Side-chain replacements in a nanobody modelled against a DprA winged helix domain

The target is a DprA winged helix domain-containing protein from Hydrogenophaga, possibly a single domain of it.

Target sequence: MLYTKTPQAWSTLPHPDVLGREAHTVILMANGRRSLRELSLLIGSDVTDLAFELCESGYLQPAAPAAQEQLLNE

Starting nanobody, numbered sequentially rather than by an antibody scheme: QVQLQESGGGLVQAGESLRLSCAASGGILSDHELGWFRQAPGKEREFVASILSKGVSEYAMDFVKGRFTISRDNSKNTLYLQMNSLKPEDTAVYYCAALPLDDPSPPHPGYLYWGQGTQVTVSS

A model of the two together, with the target as the first chain:
């Protein structure tokens, strides 16, 4: 599953201290093209539970099926 | 690195419209997630609207919903914000922002790009 930013996440981008450094980094990098495995590898720690918490809190969302297909085919 | 330049701001009366432009140079906008932010005097910069690659998903905050439309023209490498039914509360410096889609690096000072901003002033 690929994740993208919600409007709530976009609102945090200029304010890196609102959610803390690791959460902010996950949000910056969640662009509909990176799996949780890729995010974890790039960040250097397992962010699976953090990404799930961000989804539950309304910061991240699954990429729309049509958008996911388009991003994967690029 | 991509450079962003906003234009189209100015002084208008309440109820009027403006279209802001954000032109990119040194890179291709379609390789980025894109958004508009604004900052009123004495306030923190706040999110207005964003658009995903190829315009499949767009989002706008409730305070501008129905009045502002984000769009882009990839052939002109330009992001737009159409602002209708402007209110004095919309007075702010408007910034475009971009995040690279394909940068594999962990975030660094240049990961989130900002333009220099364009002033929009709405008089009552």
């Amino acid at each position: 599953m690929l994740y993208t930013k919600t409007p709530q996440a976009w609102s945090t981008l200029p304010h890196p201290d609102v959610l803390g450094r690791e959460a902010h980094t996950v949000i910056l990098m969640a662009n509909g093209r990176r799996s949780l495995r890729e995010l974890s590898l790039l960040i250097g720690s397992d962010v699976t539970d953090l990404a799930f918490e961000l989804c539950e809190s309304g910061y991240l969302q699954p990429a729309a099926p049509a958008a996911q297909e388009q991003l994967l085919n690029e | 690195q991509v450079q962003l330049q906003e234009s189209g701001g100015g002084l208008v009366q309440a109820g009027e419209s403006l279209r802001l432009s954000c032109a990119a140079s040194g890179g291709i906008l379609s390789d980025h997630e894109l958004g508009w932010f604004r900052q009123a005097p004495g306030k923190e910069r706040e999110f207005v609207a964003s658009i995903l690659s190829k315009g499949v998903s767009e989002y706008a905050m409730d305070f501008v919903k129905g009045r502002f439309t984000i769009s882009r023209d990839n052939s002109k490498n330009t992001l737009y914000l159409q602002m209708n039914s402007l209110k004095p509360e919309d007075t702010a410096v408007y910034y475009c922002a971009a995040l690279p889609l394909d940068d594999p690096s962990p975030p660094h000072p240049g990961y989130l790009y900002w333009g220099q901003g364009t002033q929009v002033t709405v008089s009552s």

Nothing here was measured; all structures and effects on binding are computed predictions.

The binder bearing L34F/S50A/Y59L/Y111D is predicted to stick to the target about as well as the starting design, which remains the current lead. In CDR2, A50 keeps contact with target W10 but loses the serine's hydrogen bond, while L59 meets target T6 and P7 and cannot bond to Q61. In CDR3, D111 only grazes target L28 and drops a bond to R34. CDR1 position 34 stays peripheral. The pose shifts, and new nonpolar contacts from binder L99 and P100 may offset the losses.

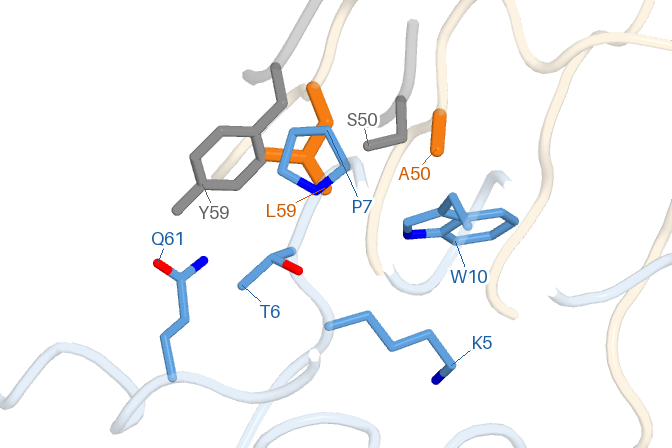
Y59L and S50A with target T6, P7, W10 and Q61, showing old side chains in gray, new ones in orange and target residues in blue. Only one of the repeated predictions is pictured each time, with dashes for its possible hydrogen bonds; the discussion ignores those that don't recur across predictions.

L99R yields a binder expected to grip the target far less firmly than the current lead. Binder L99, in CDR3, lies against target K5, whereas the arginine variant cannot be placed reliably. A long cationic side chain probably suits neither that lysine nor the nearby nonpolar W10 and L28.

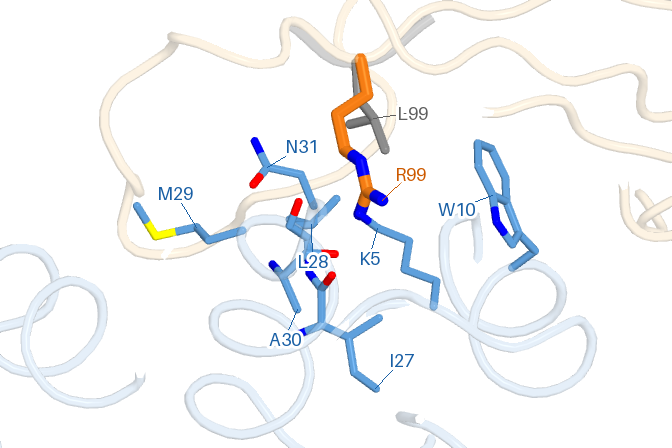
L99R laid onto the earlier pose, with target K5, W10 and L28.

With L34F alone, predicted binding stays put. Leucine and phenylalanine both merely brush target W10, so the larger side chain apparently has little to act on. Binder L99 gains contact with W10, but the replacement is not retained.

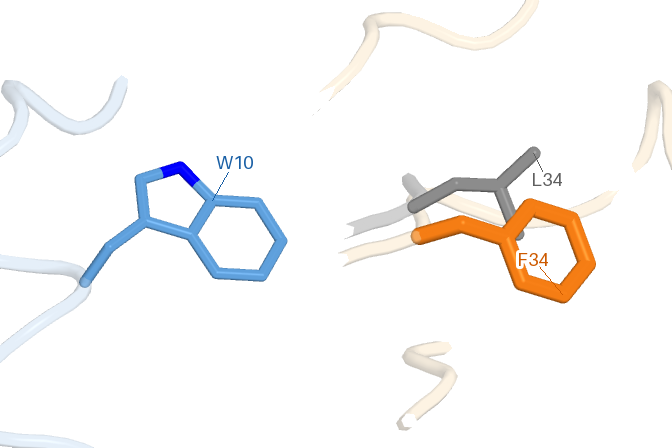
L34F with target W10.

The binder bearing H108G is modelled to stick better than the current lead and takes its place. Neither residue at this CDR3 position touches the target consistently. Binder L99 moves from target K5 to W10, and binder Y111 loses its hydrogen bond to target R34. These contacts do not explain the gain, although glycine may let the loop settle more comfortably.

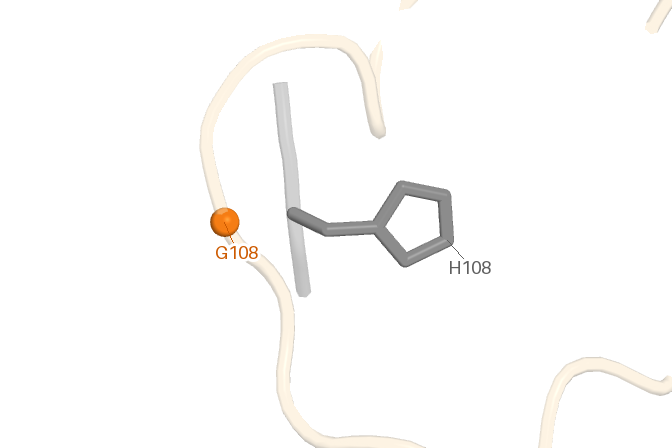
H108G, with no target residue close enough to be drawn.

Y111F yields a binder predicted to grip about as firmly as the current lead, and it is not kept. Both rings rest against target L28. The tyrosine's bond to target R34 is already absent in this lead, which may be why the hydroxyl is dispensable.

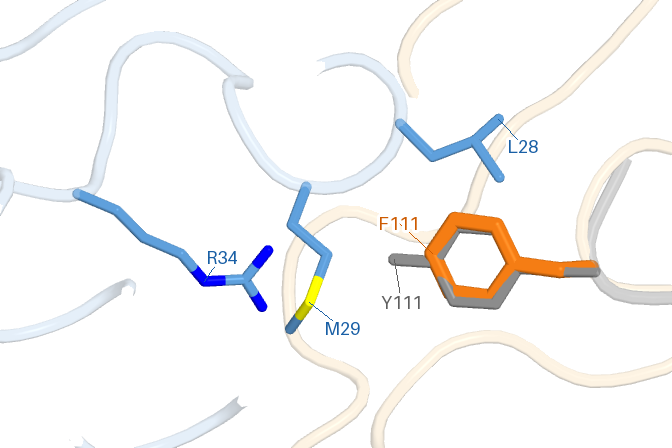
Y111F with target L28, M29 and R34.

For L99I/S105T/P107S/G110D, all in CDR3, computed binding is essentially level, and the lead stands. I99 adds target L28 to the leucine's contact with W10. S107 gives up the proline's packing against target T25, L28 and M29, T105 loses a faint touch on M29, and position 110 stays clear of the target. Gains and losses may cancel, but they cannot be separated here.

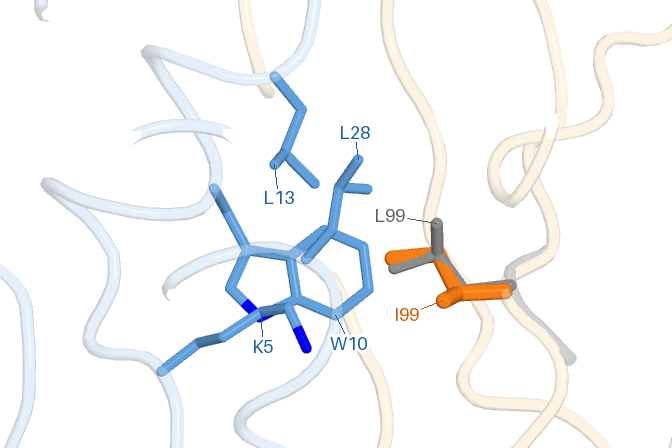
L99I with target K5, W10, L13 and L28.

The binder bearing S50N is expected to stick about as well as the current lead, which is unchanged. Asparagine still lies against target W10 but lacks the serine's hydrogen bond, and nearby contacts rearrange modestly. Together with the earlier S50A combination, this suggests that the bond is not essential.

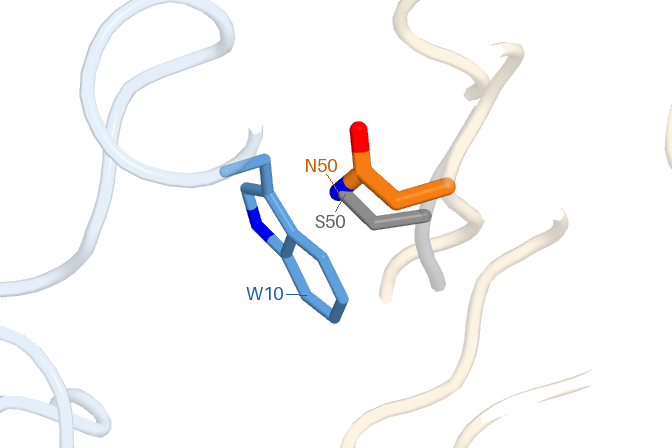
S50N with target W10.

L52F yields a binder predicted to grip less firmly than the current lead. The CDR2 leucine only skims target T4, while phenylalanine presses against it. The added contact does not account for the decline; the ring may be awkward to accommodate beside this small polar strand residue.

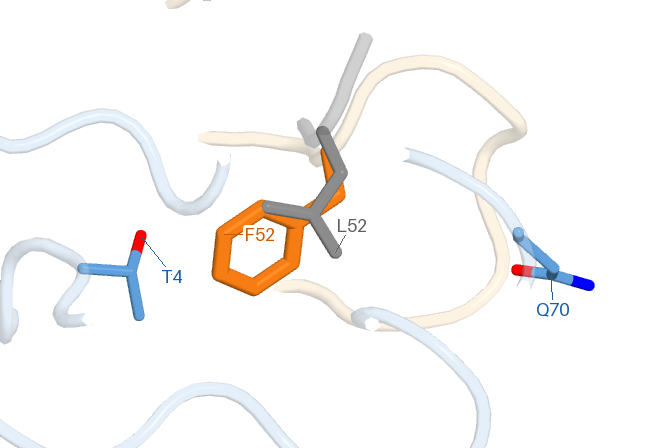
L52F with target T4 and Q70.

With E58Q, modelled binding goes up, and the variant becomes the current lead. The CDR2 glutamate has no lasting target contact, but glutamine hydrogen-bonds to the backbone of target K5 and lies along T6 and P7. Its neutral amide can donate a hydrogen bond, which a carboxylate cannot, plausibly explaining the gain. Binder L52 also reaches target W10, binder S53 bonds to the backbone of target N31, and binder L99 regains target K5.

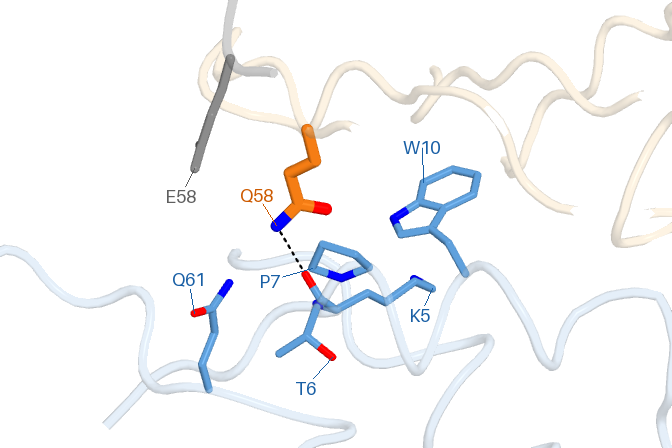
E58Q with target K5, T6, P7 and W10, the old binder laid onto the new pose.

The binder bearing P109R is predicted to stick about as well as the current lead and is set aside. The CDR3 proline is out of contact, and arginine only grazes target T25 and M29. Binder P107 loses target T25 and L28, and binder L99 loses target K5, at no evident net cost.

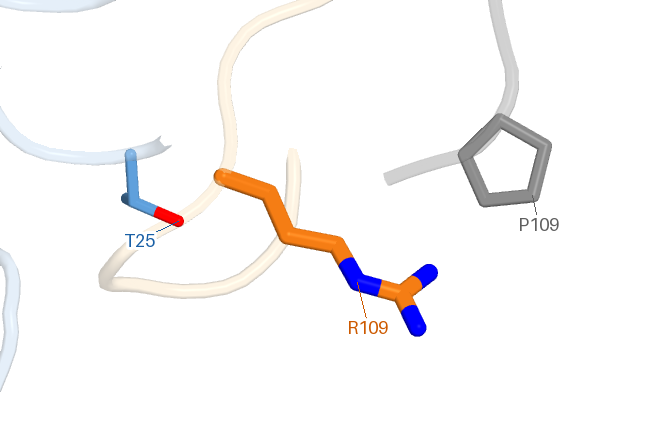
P109R with target T25, the old binder laid onto the new pose.

E33D/L34A/P106G/Y111A yields a binder expected to grip far less firmly than the current lead. In CDR1, D33 preserves the salt bridge to target K5, and A34 remains marginal. G106 loses light contact with target M29 and L42, while A111 hardly reaches target L28. Binder L101 also loses its backbone bond to target N31. Trimming several side chains at once may loosen the loops, but no single replacement can be blamed.

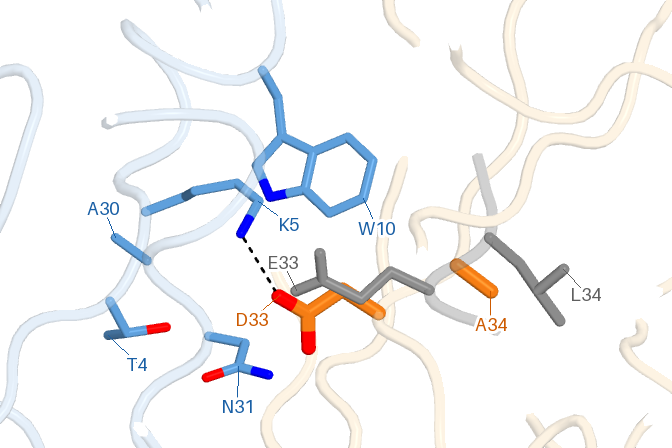
E33D and L34A with target K5, W10 and N31.

For Q58T, computed binding goes down, so glutamine stays. Threonine keeps neither the bond to the target K5 backbone nor the contacts with T6 and P7, and binder S53 loses its bond to target N31. New contacts from binder K54 and Y59 do not compensate. Position 58 seems to need glutamine's reach as well as a hydrogen-bond donor.

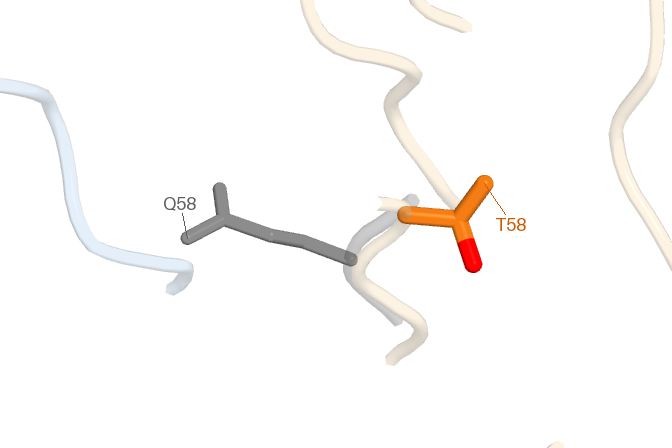
Q58T, the old binder laid onto the new pose, with no target residue close enough to be drawn.

The binder bearing L34V is modelled to stick about as well as the current lead, which stands. Valine brushes target W10 much as leucine and phenylalanine do, and binder L99 loses contact with target K5. Position 34 appears to tolerate nonpolar side chains of varied size.

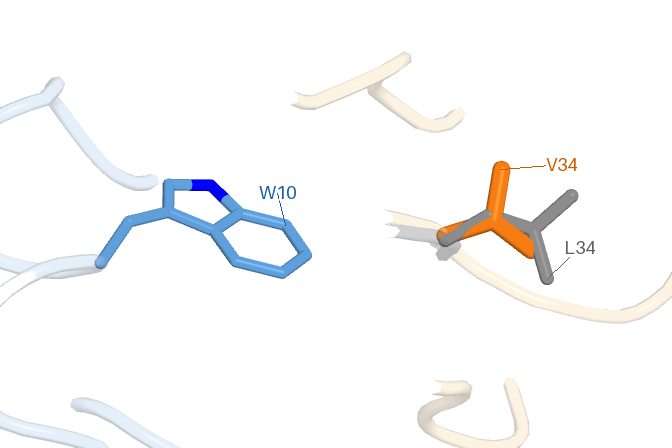
L34V with target W10.

L34V/V56I/L99I/P109R yields a binder predicted to grip more firmly than the current lead, and all four replacements are carried forward. I99 lies against target W10 and L28 instead of K5. V34, I56 in CDR2 and R109 make only glancing contacts, with target W10, E69 and T25/M29 respectively. Binder Q58 gains a hydrogen bond to target W10 and binder L112 reaches target L28, while some CDR3 contacts with target T25, R33 and R34 lapse. Better nonpolar packing is a plausible cause, but neither L99I nor V56I is isolated, and the other two are neutral alone.

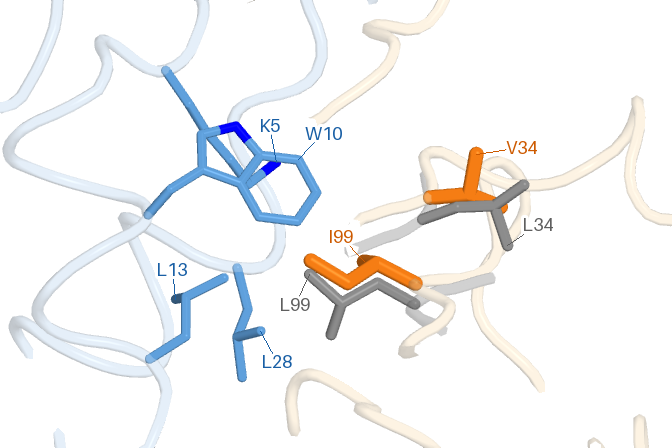
L99I and L34V with target K5, W10, L13 and L28.

With E33Y, expected binding falls sharply. The glutamate forms a salt bridge with target K5 and fits against W10 and N31, whereas the tyrosine variant has no dependable binding mode. Lost charge pairing and added bulk could both contribute, although the earlier E33D combination shows that keeping the bridge is not enough by itself.

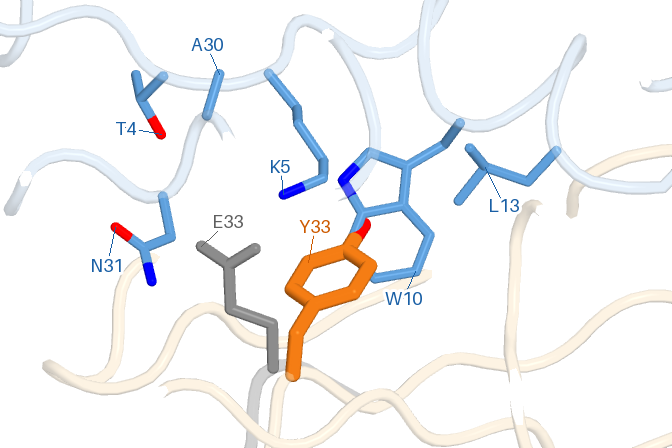
E33Y laid onto the earlier pose, with target K5, W10 and N31.

The binder bearing D103R is predicted to stick far worse than the current lead. The CDR3 aspartate contacts target M29, and with arginine the complex is no longer modelled with confidence. Reversing the charge near target R34 probably introduces repulsion.

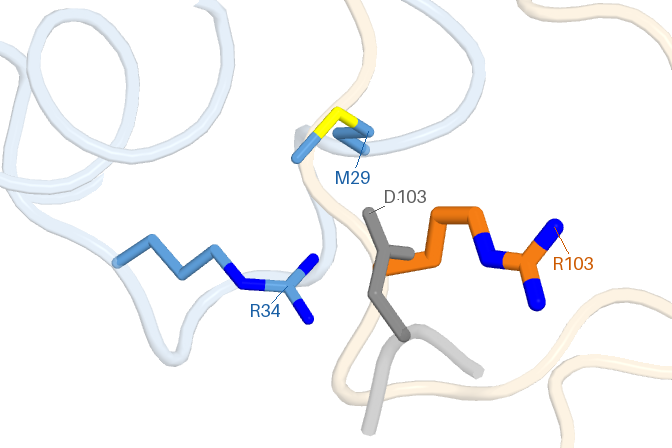
D103R laid onto the earlier pose, with target M29 and R34.

G35Y yields a binder expected to grip far less firmly than the current lead. The CDR1 glycine sits just within reach of target W10, and the tyrosine variant finds no settled orientation. Glycine likely leaves room for the tryptophan that a bulky ring would take away.

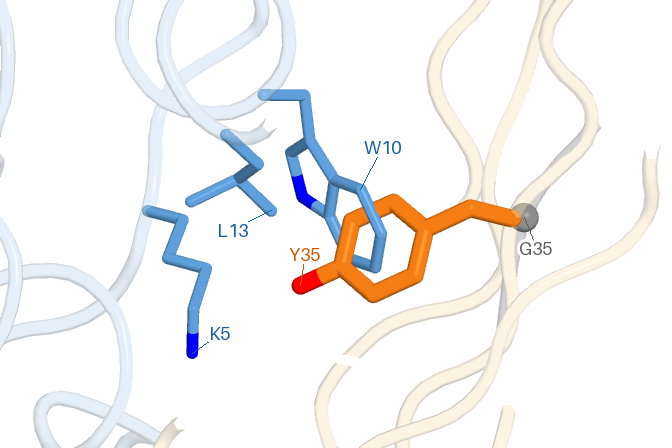
G35Y laid onto the earlier pose, with target K5, W10 and L13.

For D102S, computed binding drops steeply, and the variant's placement is uncertain. The CDR3 aspartate makes only slight contact with target R34, too little to explain the effect. It does form a salt bridge with target R33 in the starting design, so its charge may attract this basic loop, or it may help shape CDR3.

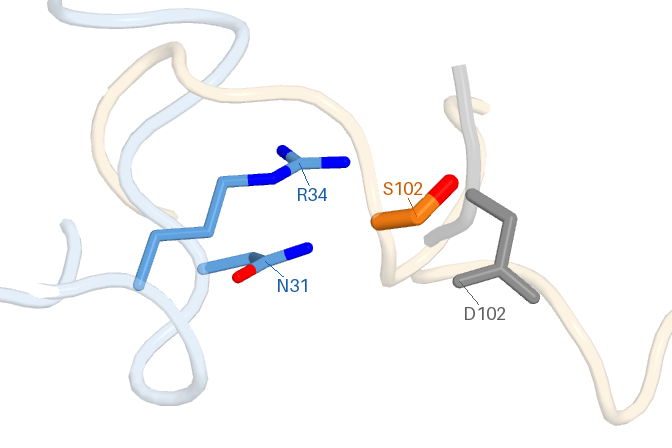
D102S laid onto the earlier pose, with target N31 and R34.

The binder bearing I99V is predicted to stick about as well as the current lead, so isoleucine is retained. The shorter valine keeps target L28 but loses W10. Direct contact with the tryptophan therefore seems optional here, provided the side chain remains compact and nonpolar.

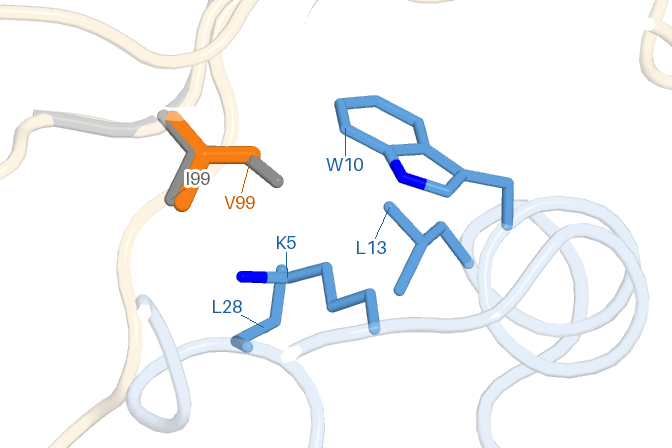
I99V with target K5, W10, L13 and L28.

The best design overall carries L34V/V56I/E58Q/L99I/H108G/P109R. It has a confidently modelled interface and is predicted to bind far better than the starting nanobody.

Final sequence: QVQLQESGGGLVQAGESLRLSCAASGGILSDHEVGWFRQAPGKEREFVASILSKGISQYAMDFVKGRFTISRDNSKNTLYLQMNSLKPEDTAVYYCAAIPLDDPSPPGRGYLYWGQGTQVTVSS

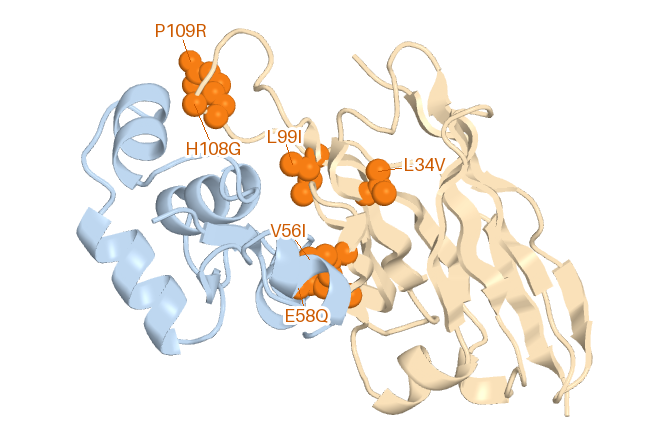
The final complex, with the target in pale blue, the binder in pale orange and side chains that differ from the start as orange spheres.

The predictions favor a binder that surrounds target W10 and covers the neighboring P7, L13, P14 and L28 with nonpolar groups. Binder framework residues F37, F47 and W114 and CDR3 residue L112 supply much of this surface, although none was varied. They are joined by an aliphatic side chain at binder position 99, with glycine at 35 apparently leaving space. Around this core, the models favor glutamate at binder position 33 to pair with target K5, glutamine at 58 to reach the K5 backbone, aspartates at 102 and 103 near target R33 and R34, and glycine at 108, away from direct contact. Binder positions 34, 50 and 109 look more permissive. The changes to avoid, on these predictions, are arginine at 99 or 103, aromatic rings at 33, 35 or 52, a short side chain at 58, and loss of the acid at 102.